# A nanobody at the helix and loops of a C-type lectin domain

A tyrosine near the end of the target chain offers a binder its broad aromatic ring. Around it lie a methionine, a loop bearing an aspartate, and a helix of mixed charge. This site belongs to a C-type lectin domain-containing protein from Trichostrongylus colubriformis, and the binder is a nanobody. All structures and outcomes here are computed, so each comparison reflects a prediction and not a measured affinity.

Target sequence: MYEVYNKAMSWKQAKEFCKSKGSMLAMIKSDLQNSDIHDIATEVLGPNKRHLLWNGLQRTGSSWTWIDGSPATYTKWISDQPDNWRGDEDCVHMYVATNVEPPHRDRHWNDIACNRTDVYVVCQRYPG

Starting nanobody: EVQLVESGGGLVQAGGSLRLSCVASGIGASTFFMAWYRQPPGNERDWVATIIGGRTRYADSVKGRFTVSRDNAKNTLYLQMNSLEPEDTATYYCWDVLNDIWGQGTLVTVSS

Structure prediction before any mutation:
Amino acid sequence: MYEVYNKAMSWKQAKEFCKSKGSMLAMIKSDLQNSDIHDIATEVLGPNKRHLLWNGLQRTGSSWTWIDGSPATYTKWISDQPDNWRGDEDCVHMYVATNVEPPHRDRHWNDIACNRTDVYVVCQRYPG
Amino acid sequence: EVQLVESGGGLVQAGGSLRLSCVASGIGASTFFMAWYRQPPGNERDWVATIIGGRTRYADSVKGRFTVSRDNAKNTLYLQMNSLEPEDTATYYCWDVLNDIWGQGTLVTVSS
């Protein structure tokens, strides 16, 4: 179960925020999960405006790792991503941009600096 | 201040077995959300396994050979390693994911 909050913060703050709720920053391991999170985020944040939403993926060395330590196998990158545009883009967000042009970015992921504070948070329950 | 201490490493021949232990101590110590990593000589740390509550996940390279378990009474996480291969040679670390605390590591050397 996922819960999106209408609160923007850095990736580290998002991790701690979810921990304070007895939960964890969301991992997205399938198209179904990606769509579920996107739909909840659209409901909470509203359509017709672009929002950024953290997920629990972070660069560790030369690879991408979920907050539970496991490597990413499912991804939903925007075309030509990840590009590490500024050389320090070690964290990942989803575009939540229902009814916003261009439509091909919606639901897809991009790498950005972890200290950005204009990105919203989604938490998930611990599995099991 | 949570502390993790790994033990049980050593030299073993290929095909052999070892059991590693990770003892968690200190205020707030728990084995609820833990991971095992390994660092082969000269390489980055690689994920081995994660346990969250009663659920475990394993790296493909160790599935069927390694098993994670815990003893809640001893606040101890275990890694049972069977059918060891020379490629399993590494320093093995446990990681308390919620507190972001690492142990000191224990060396496993698998000879052919």

At the outset, target Y126 meets all three binding loops of the nanobody: F32 and F33 in CDR1, I52 in CDR2, and L98 in CDR3. The target loop from D68 to P71 lies against the binder's framework residues Y37 and W47 and its CDR2 residues T50 and R57. Every substitution below is made in the binder, on the best design so far, called the current lead.

## CDR2 and CDR3 across the site

The first design combines I to L at position 52, G to R at 53 and R to I at 57, all in CDR2, with D to E at 100 in CDR3. Beforehand, I52 rests against target Y126 and P127, while G53 and D100 have no steady partner. R57 forms a salt bridge with target D68 and a hydrogen bond to S70, but lies near the positive K29.

Predicted affinity is higher, and this design becomes the current lead. L52 keeps the old contacts, R53 reaches target G128, and I57 only grazes the arginine's former partners. E100 forms a salt bridge with target K15, though it also approaches the negative E16, and binder Y37 loses its hold on target G69. The longer reach of glutamate may help, but no single substitution can take the credit.

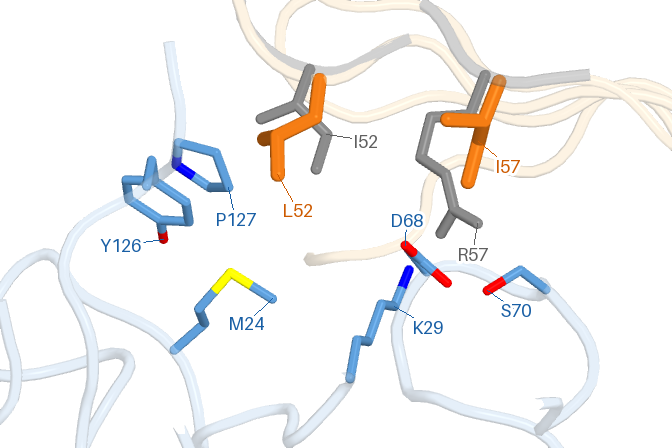
I to L at position 52 and R to I at 57 near target K29, D68, Y126 and P127, with old side chains gray, new ones orange and target residues blue. Here and below, any dashes link polar atoms that lie close in one sampled model; a bond that most other predictions lack is treated as absent in the text.

The next substitution is L to M at position 98, where the CDR3 leucine touches target Y126 and hydrogen-bonds through its backbone to K19. The design scores below the current lead. Methionine keeps both interactions and adds packing against target K19, so the contacts do not explain the loss.

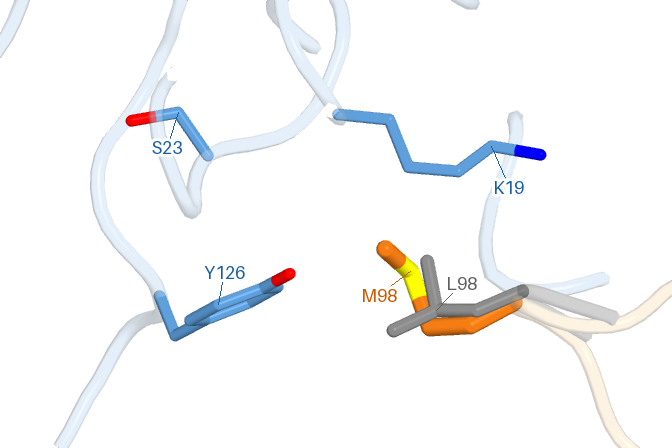
L to M at position 98, beside target K19, S23 and Y126.

In CDR2, I to N at position 57 replaces a side chain that only brushes target K29, D68 and S70. Predicted affinity is lower. Asparagine remains at the fringe of K29 and S70 and no longer reaches D68, while binder R55 gains contact with target P127. The amide may be paying to shed water without gaining a hydrogen bond in return.

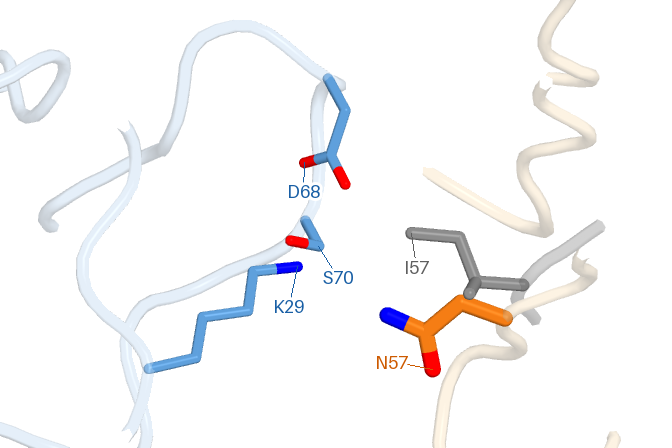
I to N at position 57, with target K29, D68 and S70.

E to P at position 100 alters the CDR3 residue that pairs with target K15 and sits near E16. This design scores far below the current lead, and the nanobody cannot be placed reliably. Proline both removes the charge and restricts the backbone, and either effect could be responsible.

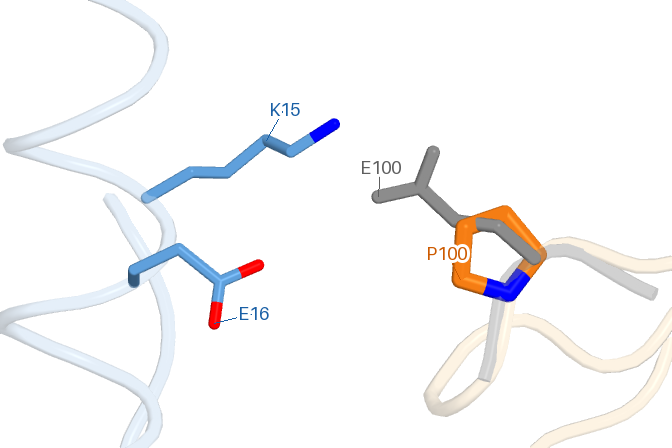
E to P at position 100, laid onto the earlier design's pose near target K15 and E16.

Another design joins R to M at position 53, I to L at 57, V to I at 97 and E to D at 100. In the current lead, R53 touches target G128 and E100 pairs with target K15. I57 skims target K29, D68 and S70, and V97 just reaches target I67. Predicted affinity is much lower, with no dependable model of the complex. Shortening the acid could weaken its salt bridge, but the other substitutions may matter as much.

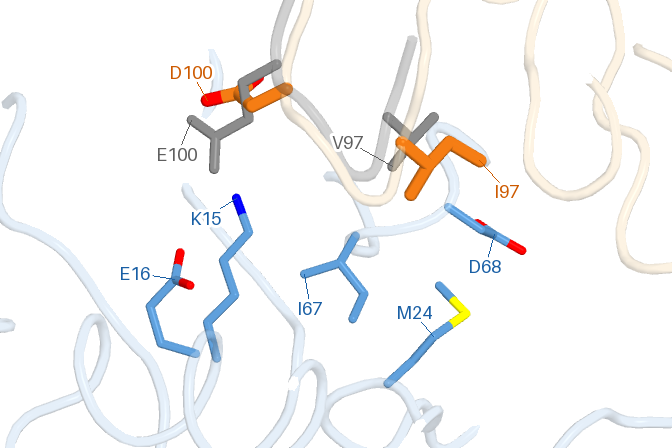
V to I at position 97 and E to D at 100, with target K15, E16, M24 and I67.

## CDR3 beside target K19 and M24

V to L at position 97 lengthens the CDR3 side chain that makes only glancing contact with target I67. The design scores above the current lead and replaces it.

L97 now lies against target M24, and its backbone hydrogen-bonds to K19. The nanobody also shifts: its W47 bonds to the backbone of target D68, its I57 settles against that same residue, and its L98 leans on target K19. Contacts lapse between binder F32 and target Y126, binder F33 and target D68, and binder L52 and target P127. Leucine probably reaches a nonpolar patch that valine is too short to cover, favoring a different seating.

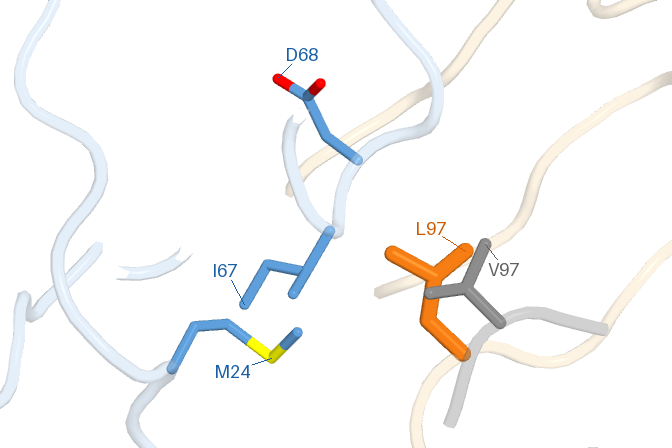
V to L at position 97, facing target M24, I67 and D68.

Next door, L to S at position 98 replaces a leucine that meets target K19 through both packing and a backbone hydrogen bond. Predicted affinity is far lower, and the binding arrangement becomes uncertain. Serine could still make the backbone bond, so the likelier loss is nonpolar cover for the long hydrocarbon stem of the lysine.

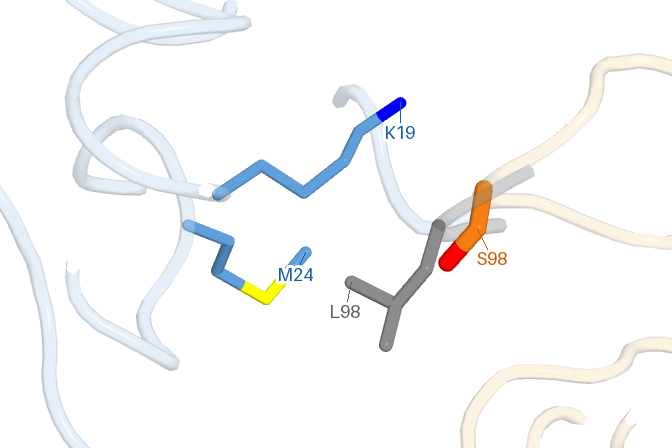
L to S at position 98, near target K19 and M24.

L to M at position 98 then returns, this time with L97 as its neighbor and the old leucine resting on target K19. Predicted affinity is higher, and M98 is carried forward. Methionine has the same backbone bond and packing partner as leucine, so the contacts give no clear reason. Its flexible chain may fit the lysine better in the shifted pose. Since the same substitution scores below its parent when position 97 is valine, its value depends on its neighbor.

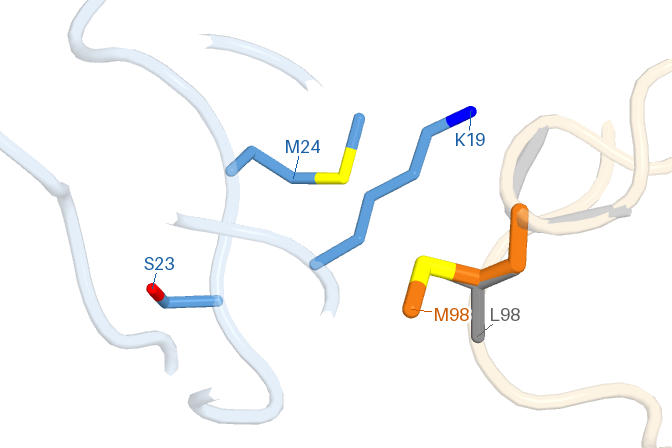
L to M at position 98, with target K19, S23 and M24.

L to D at position 97 puts an acid where leucine now contacts target M24 and D68 and bonds through its backbone to K19. The result falls far below the current lead and yields no trustworthy complex. Although similar to leucine in shape, aspartate would bring a charge against the methionine and close to another carboxylate, both probably unfavorable.

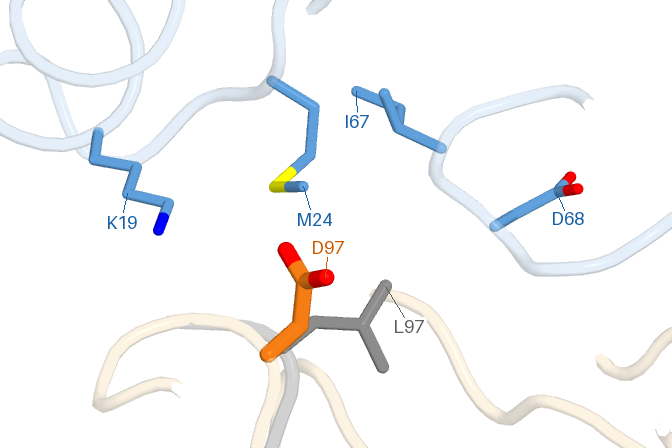
L to D at position 97, laid onto the earlier design's pose among target K19, M24, I67 and D68.

## The surface from target M24 to Y126

One design spans all three loops: F to L at position 33, L to V at 52, G to R at 54 and L to F at 97. The binder's F33 lies across target M24 and Y126, its L52 touches Y126, and its G54 grazes target P127. Its L97 engages target K19, M24 and D68. Predicted affinity is much lower, and no clear pose emerges. Smaller side chains at 33 and 52 may leave gaps while larger ones at 54 and 97 crowd the site, but these effects cannot be separated.

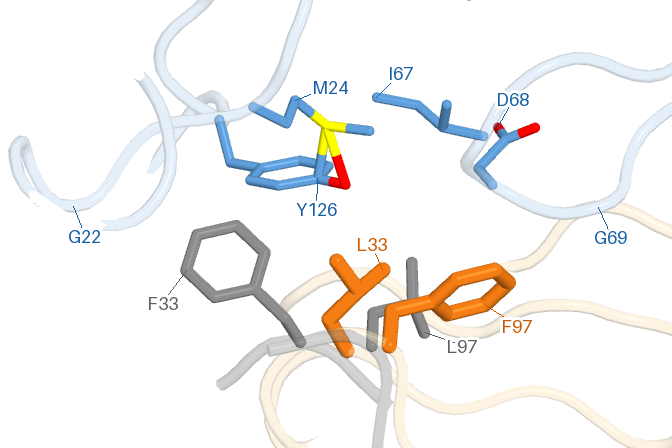
L to F at position 97 and F to L at 33, around target M24, I67, D68 and Y126.

The next combines F to P at position 33, L to H at 52, L to I at 97 and E to D at 100. Binder F33, L52 and L97 together cover target M24, D68 and Y126, while E100 now forms salt bridges with target K15 and K19. The design scores far below the current lead, leaving its contacts undetermined. Nonpolar packing and charge pairing may both suffer, with no one substitution identifiable as the cause.

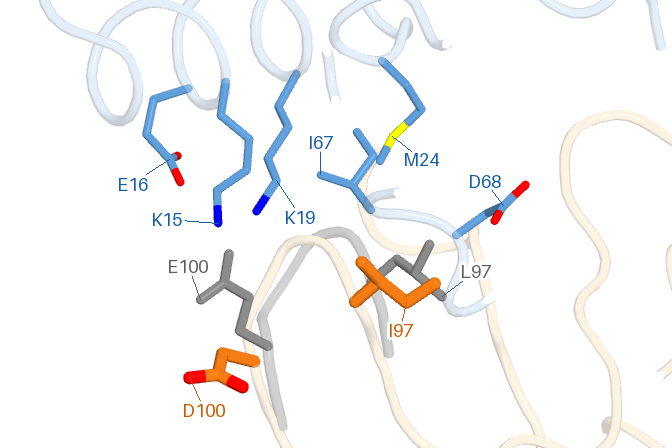
L to I at position 97 and E to D at 100, laid onto the earlier design's pose by target K15, K19, M24 and D68.

F to W at position 33, T to E at 50, R to W at 53 and L to Q at 97 also come together. Binder F33 and L97 share target M24, T50 touches target D68 and bonds to its backbone, and R53 runs along target Y126, P127 and G128. Predicted affinity is far lower, without a reliable structure. Plausible contributors include the bulk of the tryptophans and a new acid beside target D68.

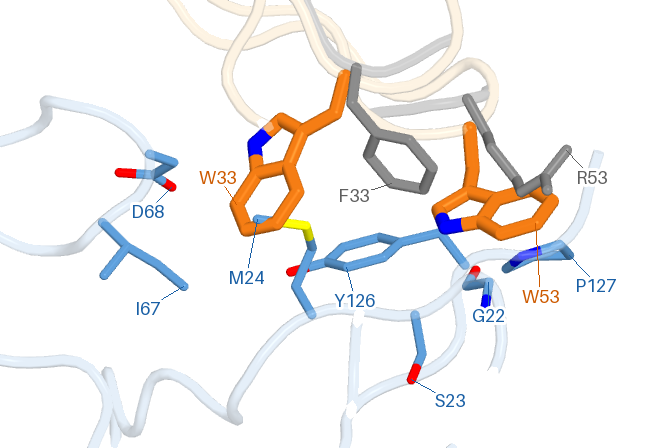
R to W at position 53 and F to W at 33, laid onto the earlier design's pose near target M24, D68, Y126 and P127.

A further design makes L to H at position 52, I to N at 57, L to D at 97 and M to D at 98. In that order, the old side chains rest on target Y126, on D68, on M24 and D68, and on K19. It scores far below the current lead, and its placement is unresolved. Aspartate at 97 causes a large drop alone and could suffice here, so little can be learned about the other substitutions.

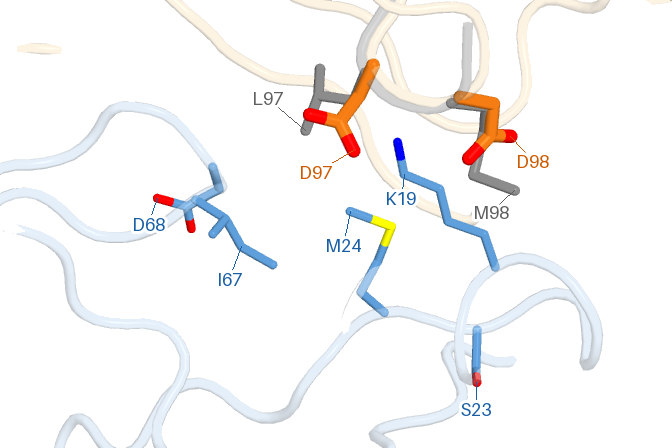
L to D at position 97 and M to D at 98, laid onto the earlier design's pose beside target K19, M24 and D68.

F to L at position 33 now appears alone, replacing the CDR1 ring that spans target M24 and Y126. Predicted affinity is much lower, and the model offers no settled interface. Leucine is also hydrophobic, which suggests that this position needs the size or flat face of phenylalanine.

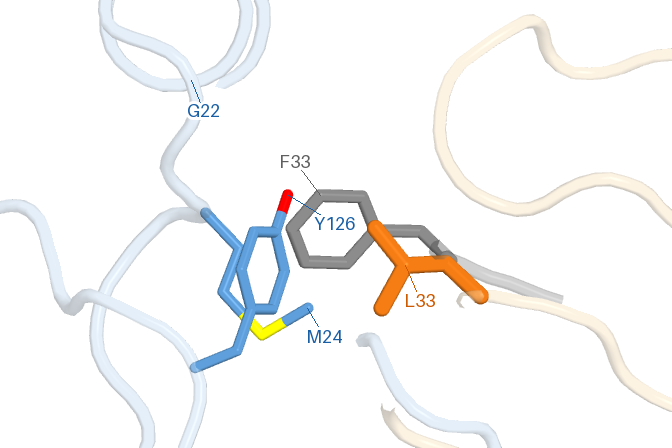
F to L at position 33, with target G22, M24 and Y126.

## The charged helix

E to W at position 100 exchanges the acid that bridges to target K15 and K19, close to E16, for a large neutral ring. The design lands far below the current lead, with no credible pose. Any relief from repulsion by E16 appears to be outweighed by the lost salt bridges or the added bulk. Proline and tryptophan differ greatly in shape yet fare alike, which points to the missing charge.

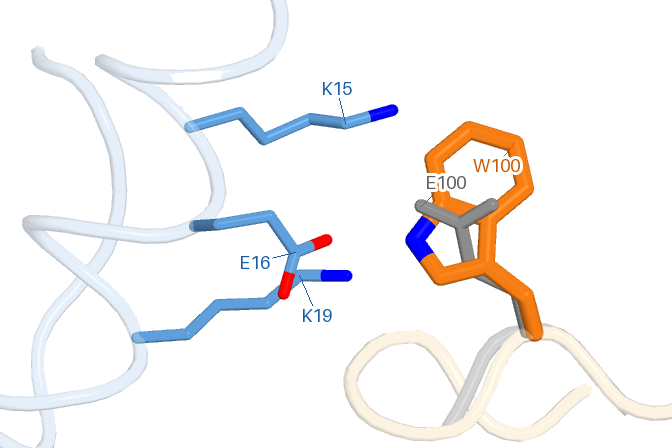
E to W at position 100, laid onto the earlier design's pose against target K15, E16 and K19.

## CDR2 and the target's tail

R to S at position 55 removes a positive CDR2 side chain from the neighborhood of target K29. Predicted affinity is essentially unchanged, and the current lead keeps its arginine. Serine finds no lasting partner, so removing the like charge seems to offer little by itself.

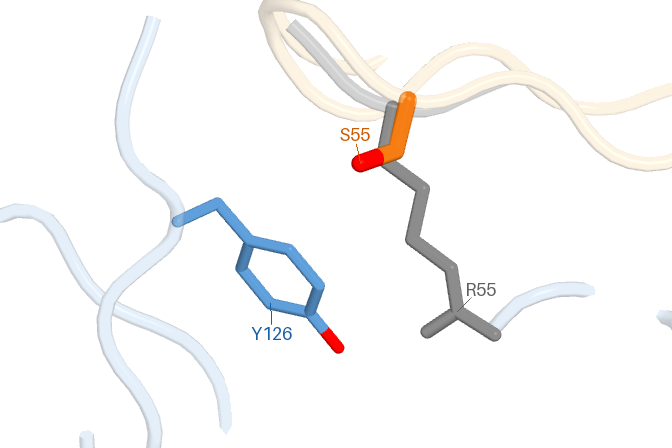
R to S at position 55, near target Y126.

L to Y at position 52 introduces a ring where the binder's leucine lies against target Y126. This design scores far below the current lead and cannot be positioned with confidence. Aromatic rings can stack when space and angle permit, but tyrosine is probably too large for this spot.

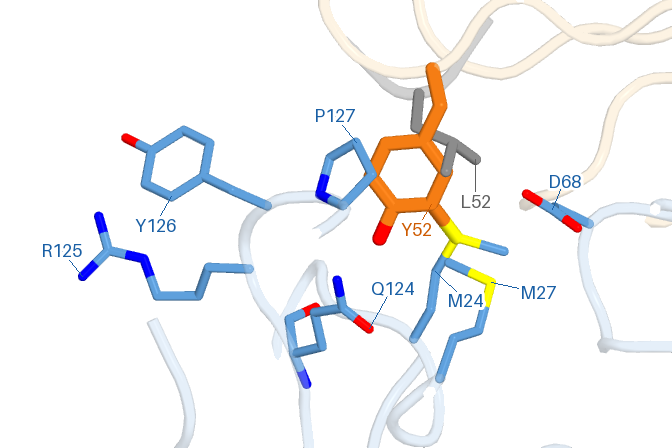
L to Y at position 52, among target M24, M27, D68, Y126 and P127.

R to V at position 55 replaces the arginine near target K29 with a small, branched, nonpolar residue. Predicted affinity is higher, and the design becomes the current lead. V55 nestles against target Y126 and P127, and the backbone of binder G54 gains a hydrogen bond to the backbone of P127. Serine also removes the charge but brings no gain, so the new packing and hydrogen bond are the likelier explanation.

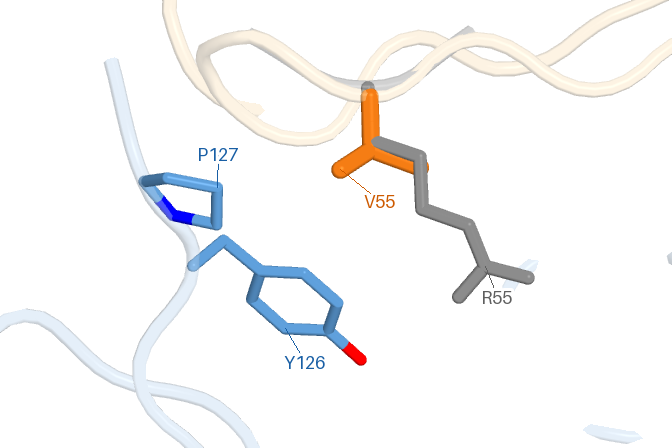
R to V at position 55, with target Y126 and P127.

## The assembled interface

This last design is the best overall, with a confidently modelled interface and a predicted affinity far higher than that of the starting nanobody. It carries L52, R53, V55 and I57 in CDR2, and L97, M98 and E100 in CDR3.

Final nanobody: EVQLVESGGGLVQAGGSLRLSCVASGIGASTFFMAWYRQPPGNERDWVATILRGVTIYADSVKGRFTVSRDNAKNTLYLQMNSLEPEDTATYYCWDLMNEIWGQGTLVTVSS

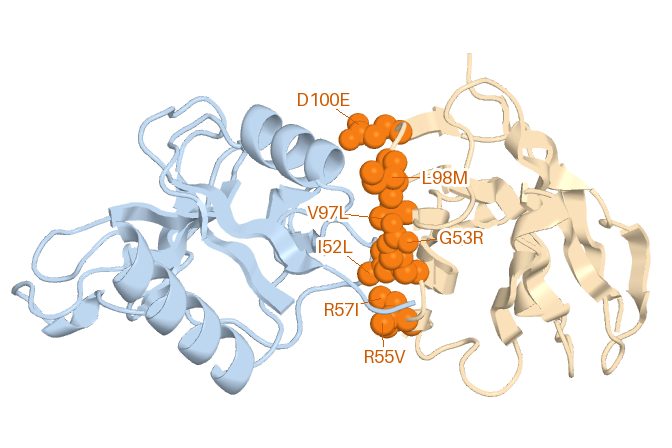
The whole final complex, with the target pale blue, the binder pale orange and side chains that differ from the start as orange spheres.

The predictions favor closely fitted nonpolar side chains at the center of this site: binder F33 and L97 on target M24, and binder L52 on target Y126. At the helix, they favor glutamate at binder position 100 to pair with target K15 and K19. They also favor a long nonpolar residue at binder position 98 along K19, with methionine preferred once 97 is leucine. The backbone at both 97 and 98 hydrogen-bonds to that lysine.

At the target's tail, the predictions favor valine at binder position 55, with neighboring G54 bonding to target P127. Binder R53 touches the tail too, while binder W47, T50 and I57 hold the loop around target D68, although their individual contributions are less well established.

The predictions argue against shrinking the ring at binder position 33, enlarging 52 to tyrosine, placing small polar or acidic residues at 57, 97 or 98, and giving up the negative charge at 100.